# Fitting a minibinder to a DnaB-like helicase domain

A binder at this site faces a mixed surface. Aromatic and aliphatic side chains on neighboring helices form a greasy patch, bordered by both acidic and basic residues. The problem is to cover the patch without stranding a charge away from water or an opposite charge.

The target is a DnaB-like helicase N-terminal domain-containing protein from Rhodococcus, and the binder is an 85-residue miniprotein.

Target sequence: MSTPTIRPVGVQNPAAEVLLIGSLLWASTEDVAGAVQWIEPDDLESAALQEILAAMKRLSKSGSATNTTVVHDELRRCGGLSGHRGQLVNKALADATTSGASDLMVRPYAAAVVAEAYRRRYRSLAESLIEFADTLPEVELMPYLTDIGTKCRKHSERLAALRGEL

Starting binder: MDREIFEEFKREMRKYAKYDPEAAELLEELERAEGAGDEEKVVSTIRKALAAMEYDGGSPAANDREGKKHRKRAMKLAVALLAEQ

The two are predicted to dock like this:
């Protein structure tokens, strides 16, 4: 058994959301539509990728392709490429384009993104519940739990749809 | 309910609503309920807003420093308003 002597510093697997966007850039309009209906921009952590996904959802809704050129044109049309934020969006689009993502992996990457978003939100909810146990009046505890539980259930239903479990 | 806290909540919600369509819809519902004098609906709308803002972790607003700031402030104000119940 031996350990590789040196690994490139900073080399890591691309985040699932980068691979998701990358896969959507190469995928057919049918595969894009079948996946993006279950993904919300909020599921992604990167603000730049959220803007790209929002553009892809608009394009998909109108029946347009979601390749790099078309997405870039849509972002430019909406003013999303100007300024410092626009530079970040441009870089994110380029990184996704060259990520090596396969168009056959759209739904697996989508499920990974939506599943990670679910756990992230569940962690945040746990922290809030601890706080609210001390700060909300008793009569408000159950209504809050009900409302947030409904949000969680709808999220899990999107994940199930991506996995073909609906 | 405390009018100063309520007006501040609406101000912070309005600022957050620039980043979140659901927050904008809830603010409109809140203002409609206020105008109708429907105190029960006002409270239930504040409750819905608290849950919605909690669930928005990972949104563009959650990753944007200004949006995150207004969301947190609005949540604290919502808790204060609900504590009056």
């Amino acid at each position: 058994m031996s350990t590789p002597t040196i690994r490139p510093v900073g080399v890591q697997n691309p985040a699932a959301e980068v691979l998701l966007i990358g896969s959507l850039l190469w995928a057919s309009t049918e595969d894009v539509a079948g996946a993006v209906q279950w993904i919300e921009p909020d599921d992604l952590e990167s603000a730049a990728l959220q803007e790209i996904l929002a553009a892809m959802k608009r394009l998909s809704k109108s029946g347009s392709a979601t390749n790099t050129t078309v997405v870039h044109d849509e972002l430019r049309r909406c003013g999303g490429l100007s300024g410092h934020r626009g530079q970040l969006v441009n870089k994110a689009l380029a990184d996704a384009t060259t990520s090596g993502a396969s168009d056959l992996m759209v739904r697996p990457y989508a499920a990974a993104v939506v599943a990670e978003a679910y756990r992230r939100r569940y962690r945040s909810l746990a922290e809030s519940l601890i706080e609210f146990a001390d700060t909300l009046p008793e009569v408000e505890l159950m209504p809050y739990l009900t409302d947030i539980g409904t949000k969680c259930r709808k999220h899990s239903e999107r994940l199930a749809a991506l996995r073909g479990e609906l | 309910m405390d009018r100063e806290i309520f007006e501040e909540f609406k101000r912070e919600m309005r600022k957050y609503a620039k980043y979140d369509p659901e927050a904008a819809e809830l603010l409109e519902e809140l203002e409609r309920a206020e105008g109708a004098g429907d105190e029960e609906k006002v409270v239930s709308t504040i409750r819905k807003a608290l849950a919605a803002m909690e669930y928005d972790g990972g949104s563009p607003a959650a990753n944007d420093r200004e949006g995150k700031k207004h969301r947190k402030r609005a949540m604290k104000l919502a808790v204060a308003l609900l504590a009056e119940q």

All structures and binding changes here are computed; none was measured in the lab. Each mutant is built on, and compared with, the working design, meaning the best one so far.

## Helix 3 and its neighbors

The first mutant has leucine in place of Tyr55, aspartate in place of Gly57 and glutamate in place of Asp64. Binder Tyr55, on helix 3, lies against target Arg121, Ile148, Lys151 and Cys152 and hydrogen-bonds to His155. Gly57 grazes target Asp42, and Asp64, in the following loop, forms a salt bridge with target Arg85.

The combination is predicted to weaken binding greatly, and the complex cannot be modelled reliably. Leucine lacks the ring and hydroxyl, and the new aspartate may repel Asp42, but the effects cannot be separated.

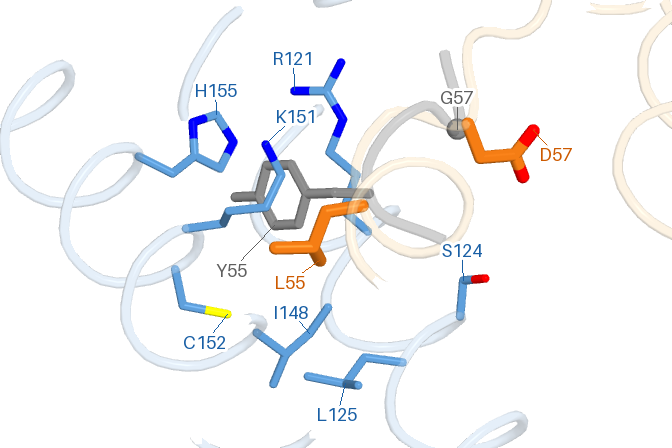
Leu55 and Asp57 with target Arg121, Ile148, Lys151 and His155, showing old side chains in gray, new ones in orange and target residues in blue. In every panel, a dashed line is a polar contact in that particular model; the text goes by what most predictions agree on, which may be fewer bonds.

Next come lysine in place of Tyr55 and tryptophan in place of Asp64, again altering the contacts with target His155 and Arg85. This mutant badly underperforms in silico, with no trustworthy placement. Lysine would bring positive charge near target Arg121 and Lys151, though the bulky tryptophan could also contribute.

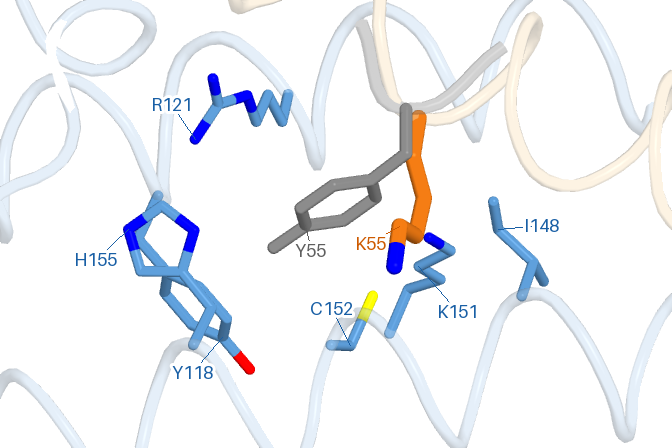
Lys55, overlaid on the working design's pose, with target Tyr118, Arg121, Lys151 and His155.

Another mutant carries arginine in place of Leu50, valine in place of Leu82 and isoleucine in place of Ala83. Binder Leu50 rests on target Phe132 and Tyr144. On helix 4, Leu82 meets target Leu136 and Glu140, while Ala83 brushes Thr135 and Pro137.

The set is predicted to be strongly deleterious, leaving the binding mode uncertain. A charged arginine on the greasy patch is one plausible cause.

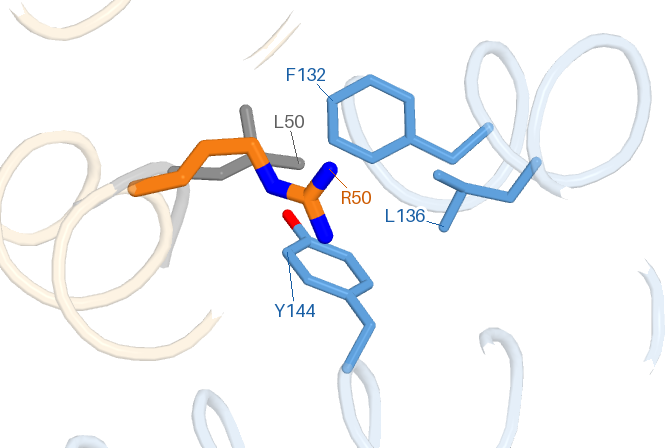
Arg50 with target Phe132, Leu136 and Tyr144.

Helix 3 then receives isoleucine in place of Val43, tyrosine in place of Leu50 and arginine in place of Tyr55. Val43 only skims target Glu140, whereas the other two cover the patch from Phe132 to Cys152.

Binding is predicted to diminish sharply, and no dependable complex emerges. Tyrosine may crowd the target's aromatic rings, and arginine may be repelled by its basic residues.

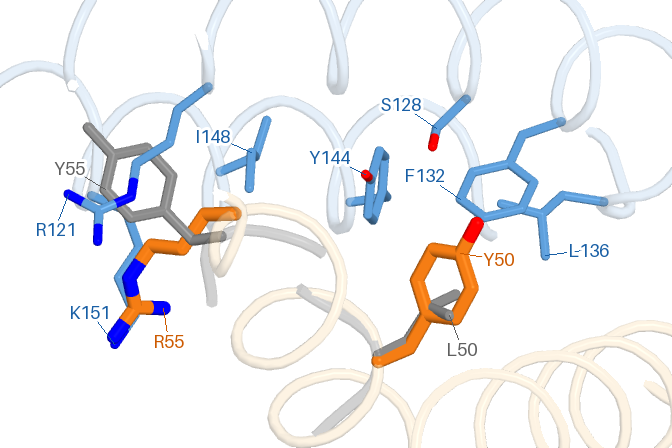
Arg55 and Tyr50, overlaid on the working design's pose, with target Arg121, Phe132, Tyr144 and Lys151.

## The rim near target Glu140

Valine in place of Leu82 is now tried alone, at the contact with target Leu136 and Glu140. It is predicted to weaken binding severely, with no reliable fit. Valine is shorter and less comfortable in a helix, so lost reach or a disturbed helix 4 may be responsible. This substitution could by itself account for the earlier result that included it.

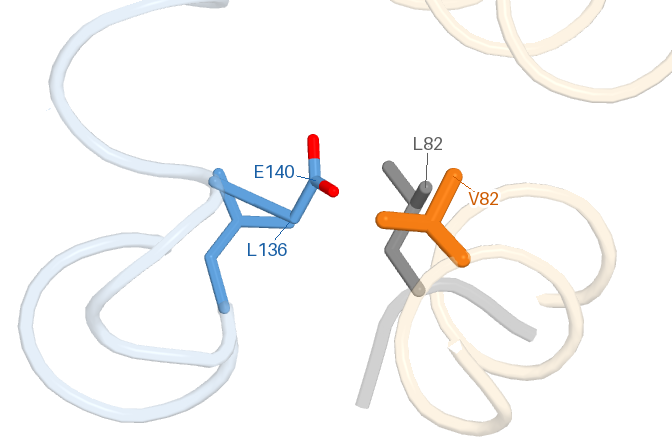
Val82 with target Leu136 and Glu140.

The next mutant has glutamine in place of Arg47, a helix 3 residue that forms a salt bridge with target Glu140 and leans on Pro143. It underperforms in silico by a wide margin, and its position on the target is unresolved. Glutamine is shorter and uncharged, which suggests that arginine's charge, reach or both matter here.

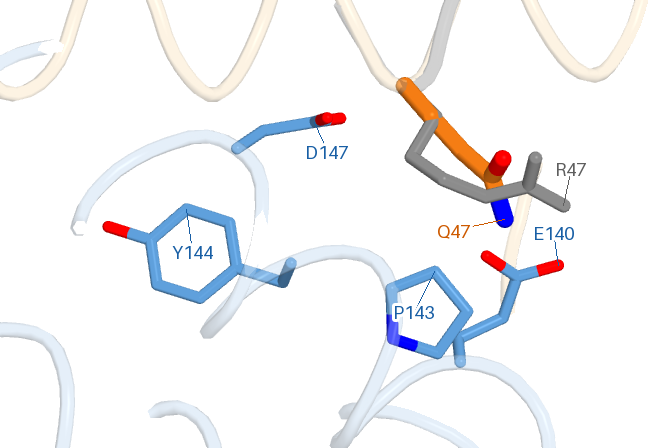
Gln47, overlaid on the working design's pose, with target Glu140, Pro143, Tyr144 and Asp147.

## The loop and its flanking helices

Glutamine in place of Asp64 changes the loop residue paired with target Arg85. The substitution is predicted to strengthen binding, and this mutant becomes the working design. Gln64 makes no lasting contact with the target, so the contacts do not explain the gain. A salt bridge seen in a model is not necessarily worth keeping.

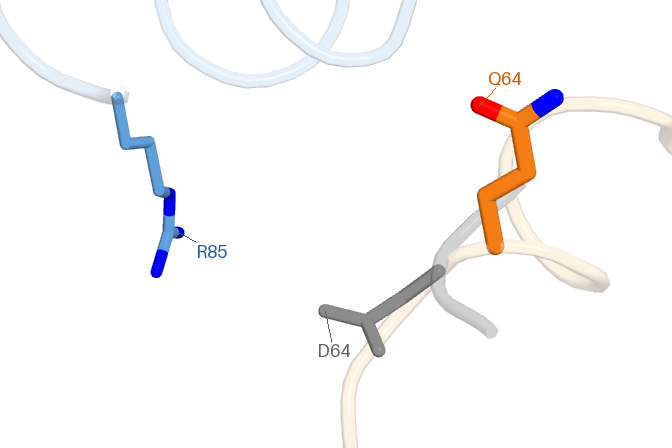
Gln64 with target Arg85.

The following mutant combines histidine in place of Arg47, methionine in place of Lys48 and tyrosine in place of Ser59. Arg47 still pairs with target Glu140, Lys48 just reaches Asp147, and Ser59, in the loop, hydrogen-bonds to the backbone of Asp42.

Together they are predicted to be highly deleterious, and the model finds no convincing arrangement. Short, mostly neutral histidine would be a poor partner for Glu140, although the other substitutions may share the blame.

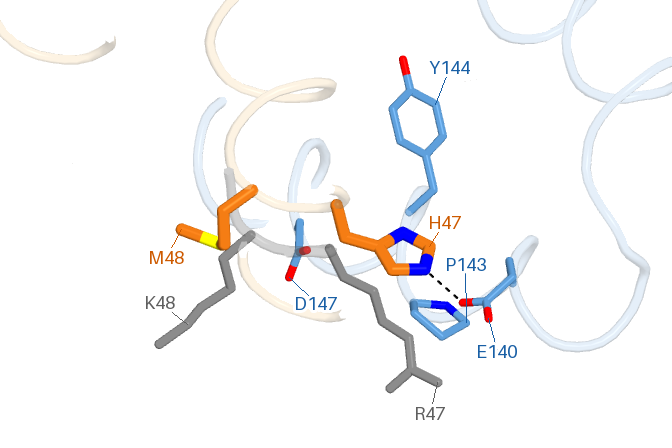
His47 and Met48 with target Glu140, Pro143, Tyr144 and Asp147.

Lysine in place of Arg47 offers a different positive side chain at the contact with target Glu140 and Pro143. It is predicted to diminish binding greatly. Lys47 keeps the salt bridge but loses Pro143, while binder Ala51 leaves target Ile148 and binder Gln85 leaves Glu140.

Charge alone therefore seems insufficient. Arginine's length and broad, flat guanidinium group probably help seat the helix, consistent with the glutamine and histidine results.

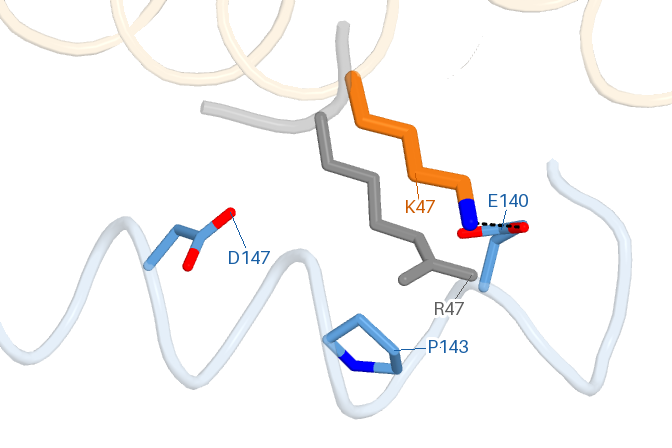
Lys47 with target Glu140, Pro143 and Asp147.

Helix 4 next takes tyrosine in place of Arg65 and valine in place of Ala83. In the working design, Arg65 forms a salt bridge with target Asp42 and a hydrogen bond with Gln50; Ala83 grazes Pro137.

This mutant underperforms in silico. Tyr65 merely brushes target Arg85, Val83 lightly touches Thr135 and Pro137, and binder Gln85 loses Glu140. Giving up arginine's polar contacts is the likelier cause, though it is not isolated.

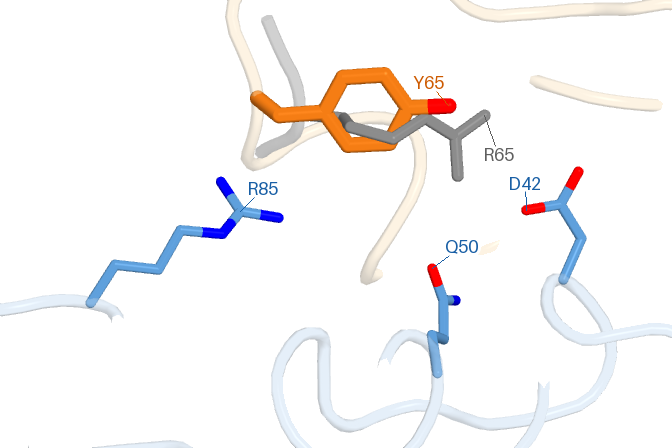
Tyr65 with target Asp42, Gln50 and Arg85.

## The central patch and the edge near target Asp42

Now come valine in place of Glu54, arginine in place of Ala61 and alanine in place of Gly67. Binder Glu54 initially hydrogen-bonded to target Ser124 and Ser128, but in the working design it lies against Phe132 and Tyr144, near the like charge of Glu131. Ala61 touches target Gln50, and Gly67 has no steady partner.

The trio is predicted to boost binding substantially and is carried forward. Val54 nestles against target Ser128, Phe132 and Ile148, its backbone hydrogen-bonding to Ser124. Arg61 forms a salt bridge with target Asp42, while Ala67 stays clear of the target. Binder Arg47 adds contacts with Tyr144 and Asp147, and the backbone of Gly58 bonds to target Arg120.

Removing a charge from the patch, pairing one at the edge and stiffening helix 4 could all help, so none gets sole credit.

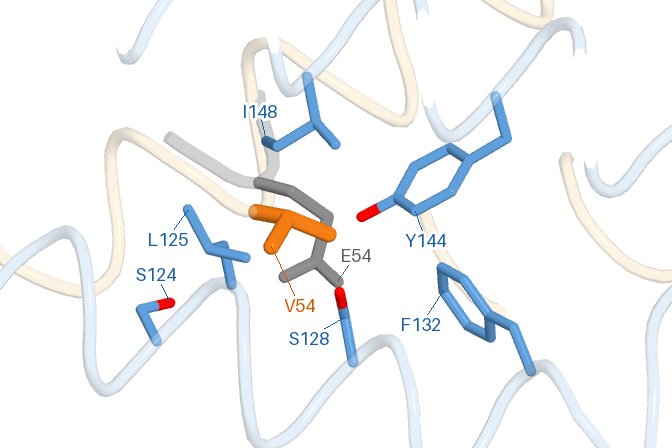
Val54 with target Ser124, Leu125, Ser128, Phe132 and Ile148.

The next mutant has phenylalanine in place of Ala51, glutamate in place of Tyr55 and asparagine in place of Arg61. Ala51 sits close against target Tyr144, Asp147 and Ile148, Tyr55 retains its hydrogen bond to His155, and Arg61 pairs with Asp42.

Predicted binding weakens drastically, with no credible docking. Phenylalanine may not fit, glutamate lacks the ring's broad surface, and asparagine cannot form the salt bridge.

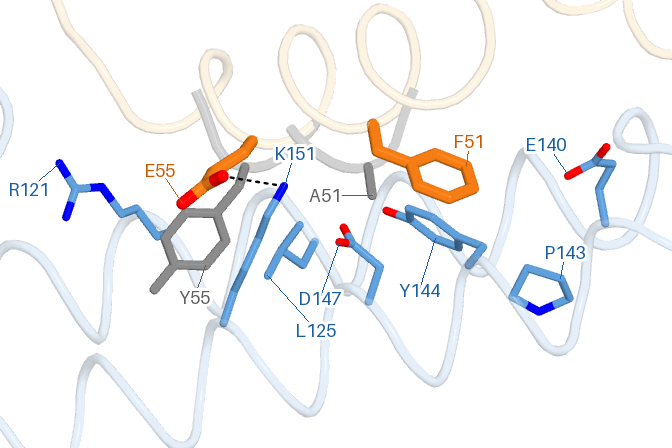
Glu55 and Phe51 with target Arg121, Tyr144, Asp147 and Lys151.

Two binder loops change next, with serine in place of Asp20 and serine in place of Pro60. Asp20 lies near the like-charged target Asp42, and Pro60 rests on Glu45.

The pair is predicted to be beneficial and joins the working design. Ser20 has no persistent target contact, while Ser60 stays against Glu45 and hydrogen-bonds to its backbone. Binder Val54 gains target Leu125, although Arg47 and Ala51 lose Tyr144, and Arg47 also loses Asp147. Reduced repulsion, the new hydrogen bond or both may outweigh those losses.

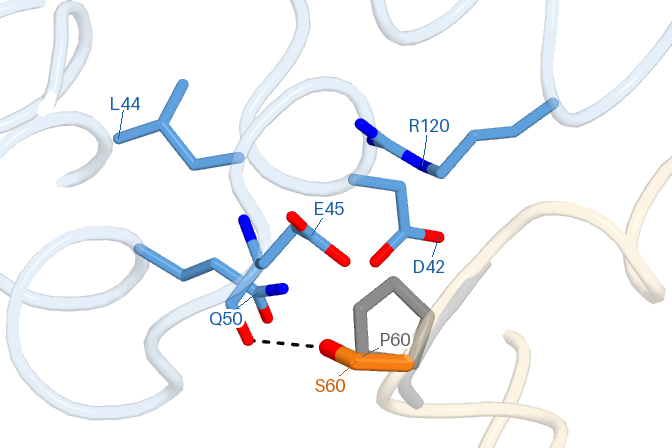
Ser60 with target Asp42, Leu44, Glu45 and Arg120.

Proline in place of Ala52 alters a helix 3 residue that only skims target Lys151. It is predicted to be severely deleterious, and the complex becomes uncertain. Proline lacks the backbone NH needed for helical hydrogen bonding, so it probably distorts the helix that carries much of the interface.

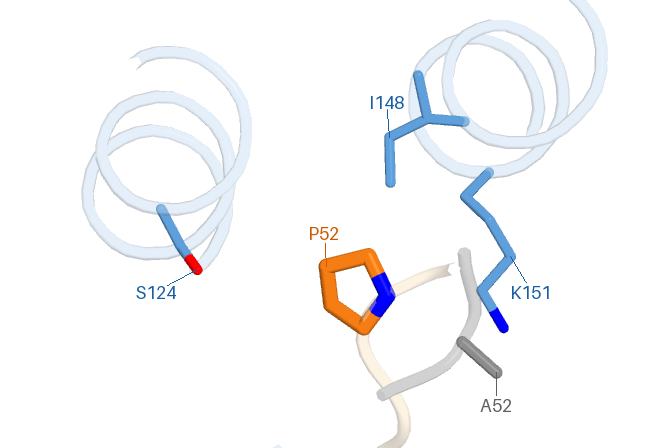
Pro52, overlaid on the working design's pose, with target Ser124, Ile148 and Lys151.

Another mutant brings phenylalanine in place of Leu50, glutamine in place of Ser59 and methionine in place of Arg61. Leu50 contacts target Phe132 and Tyr144, Ser59 now hydrogen-bonds to Arg121, and Arg61 engages Asp42 and Gln50.

It underperforms markedly in silico. Phe50 keeps both aromatic partners, but Gln59 and Met61 make only glancing contacts. Elsewhere the packing shifts: binder Arg47 and Ala51 regain target Tyr144, while Ala51 loses Ile148, Val54 loses Phe132 and Val79 loses Thr135. The loop's lost polar bonds and displacement by the larger ring are both plausible causes.

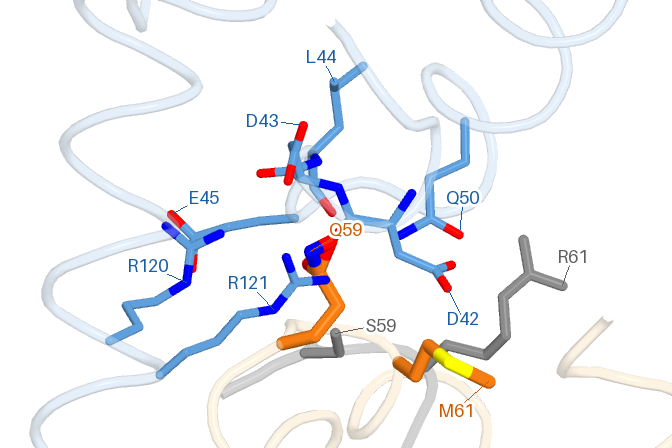
Gln59 and Met61 with target Asp42, Glu45, Gln50, Arg120 and Arg121.

## The whole interface

The best design overall carries Ser20, Val54, Ser60, Arg61, Gln64 and Ala67. It far outperforms the starting binder in silico, and its interface is modelled with confidence.

Final binder: MDREIFEEFKREMRKYAKYSPEAAELLEELERAEGAGDEEKVVSTIRKALAAMVYDGGSSRANQREAKKHRKRAMKLAVALLAEQ

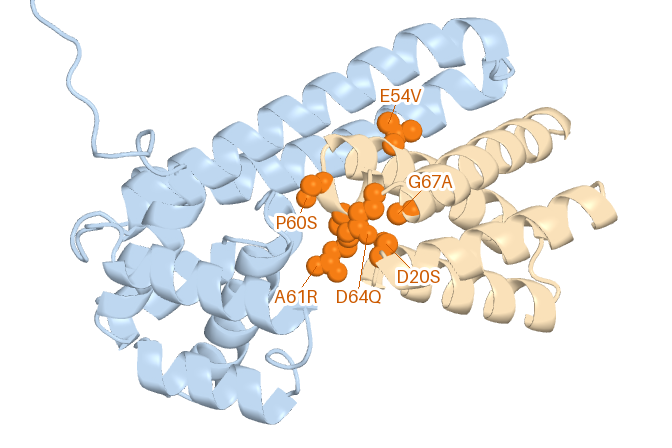
The final complex, with the target pale blue, the binder pale orange and side chains that differ from the start as orange spheres.

The predictions favor an unbroken helix 3 that lays binder Leu50, a small Ala51 and a compact, nonpolar Val54 over target Leu125, Phe132, Tyr144 and Ile148. They also favor Tyr55 reaching target His155, though it was never changed alone. The clearest side-chain preferences are arginine at binder position 47, beside target Glu140 and Pro143, and leucine at 82, against Leu136. Binder Val79 on target Phe132 and Glu22 paired with Lys151 persist but are untested.

At the edge around target Asp42, Glu45 and Arg121, the predictions favor small hydrogen-bonding serines at binder positions 59 and 60 and arginine at 61, with Arg65 retained and neutral glutamine at 64. They argue against proline within helix 3, shortening Leu82 and replacing Arg47, even with lysine. More tentatively, since the evidence comes from combined substitutions, they disfavor charge or extra bulk on the greasy patch and acidic side chains near target Asp42.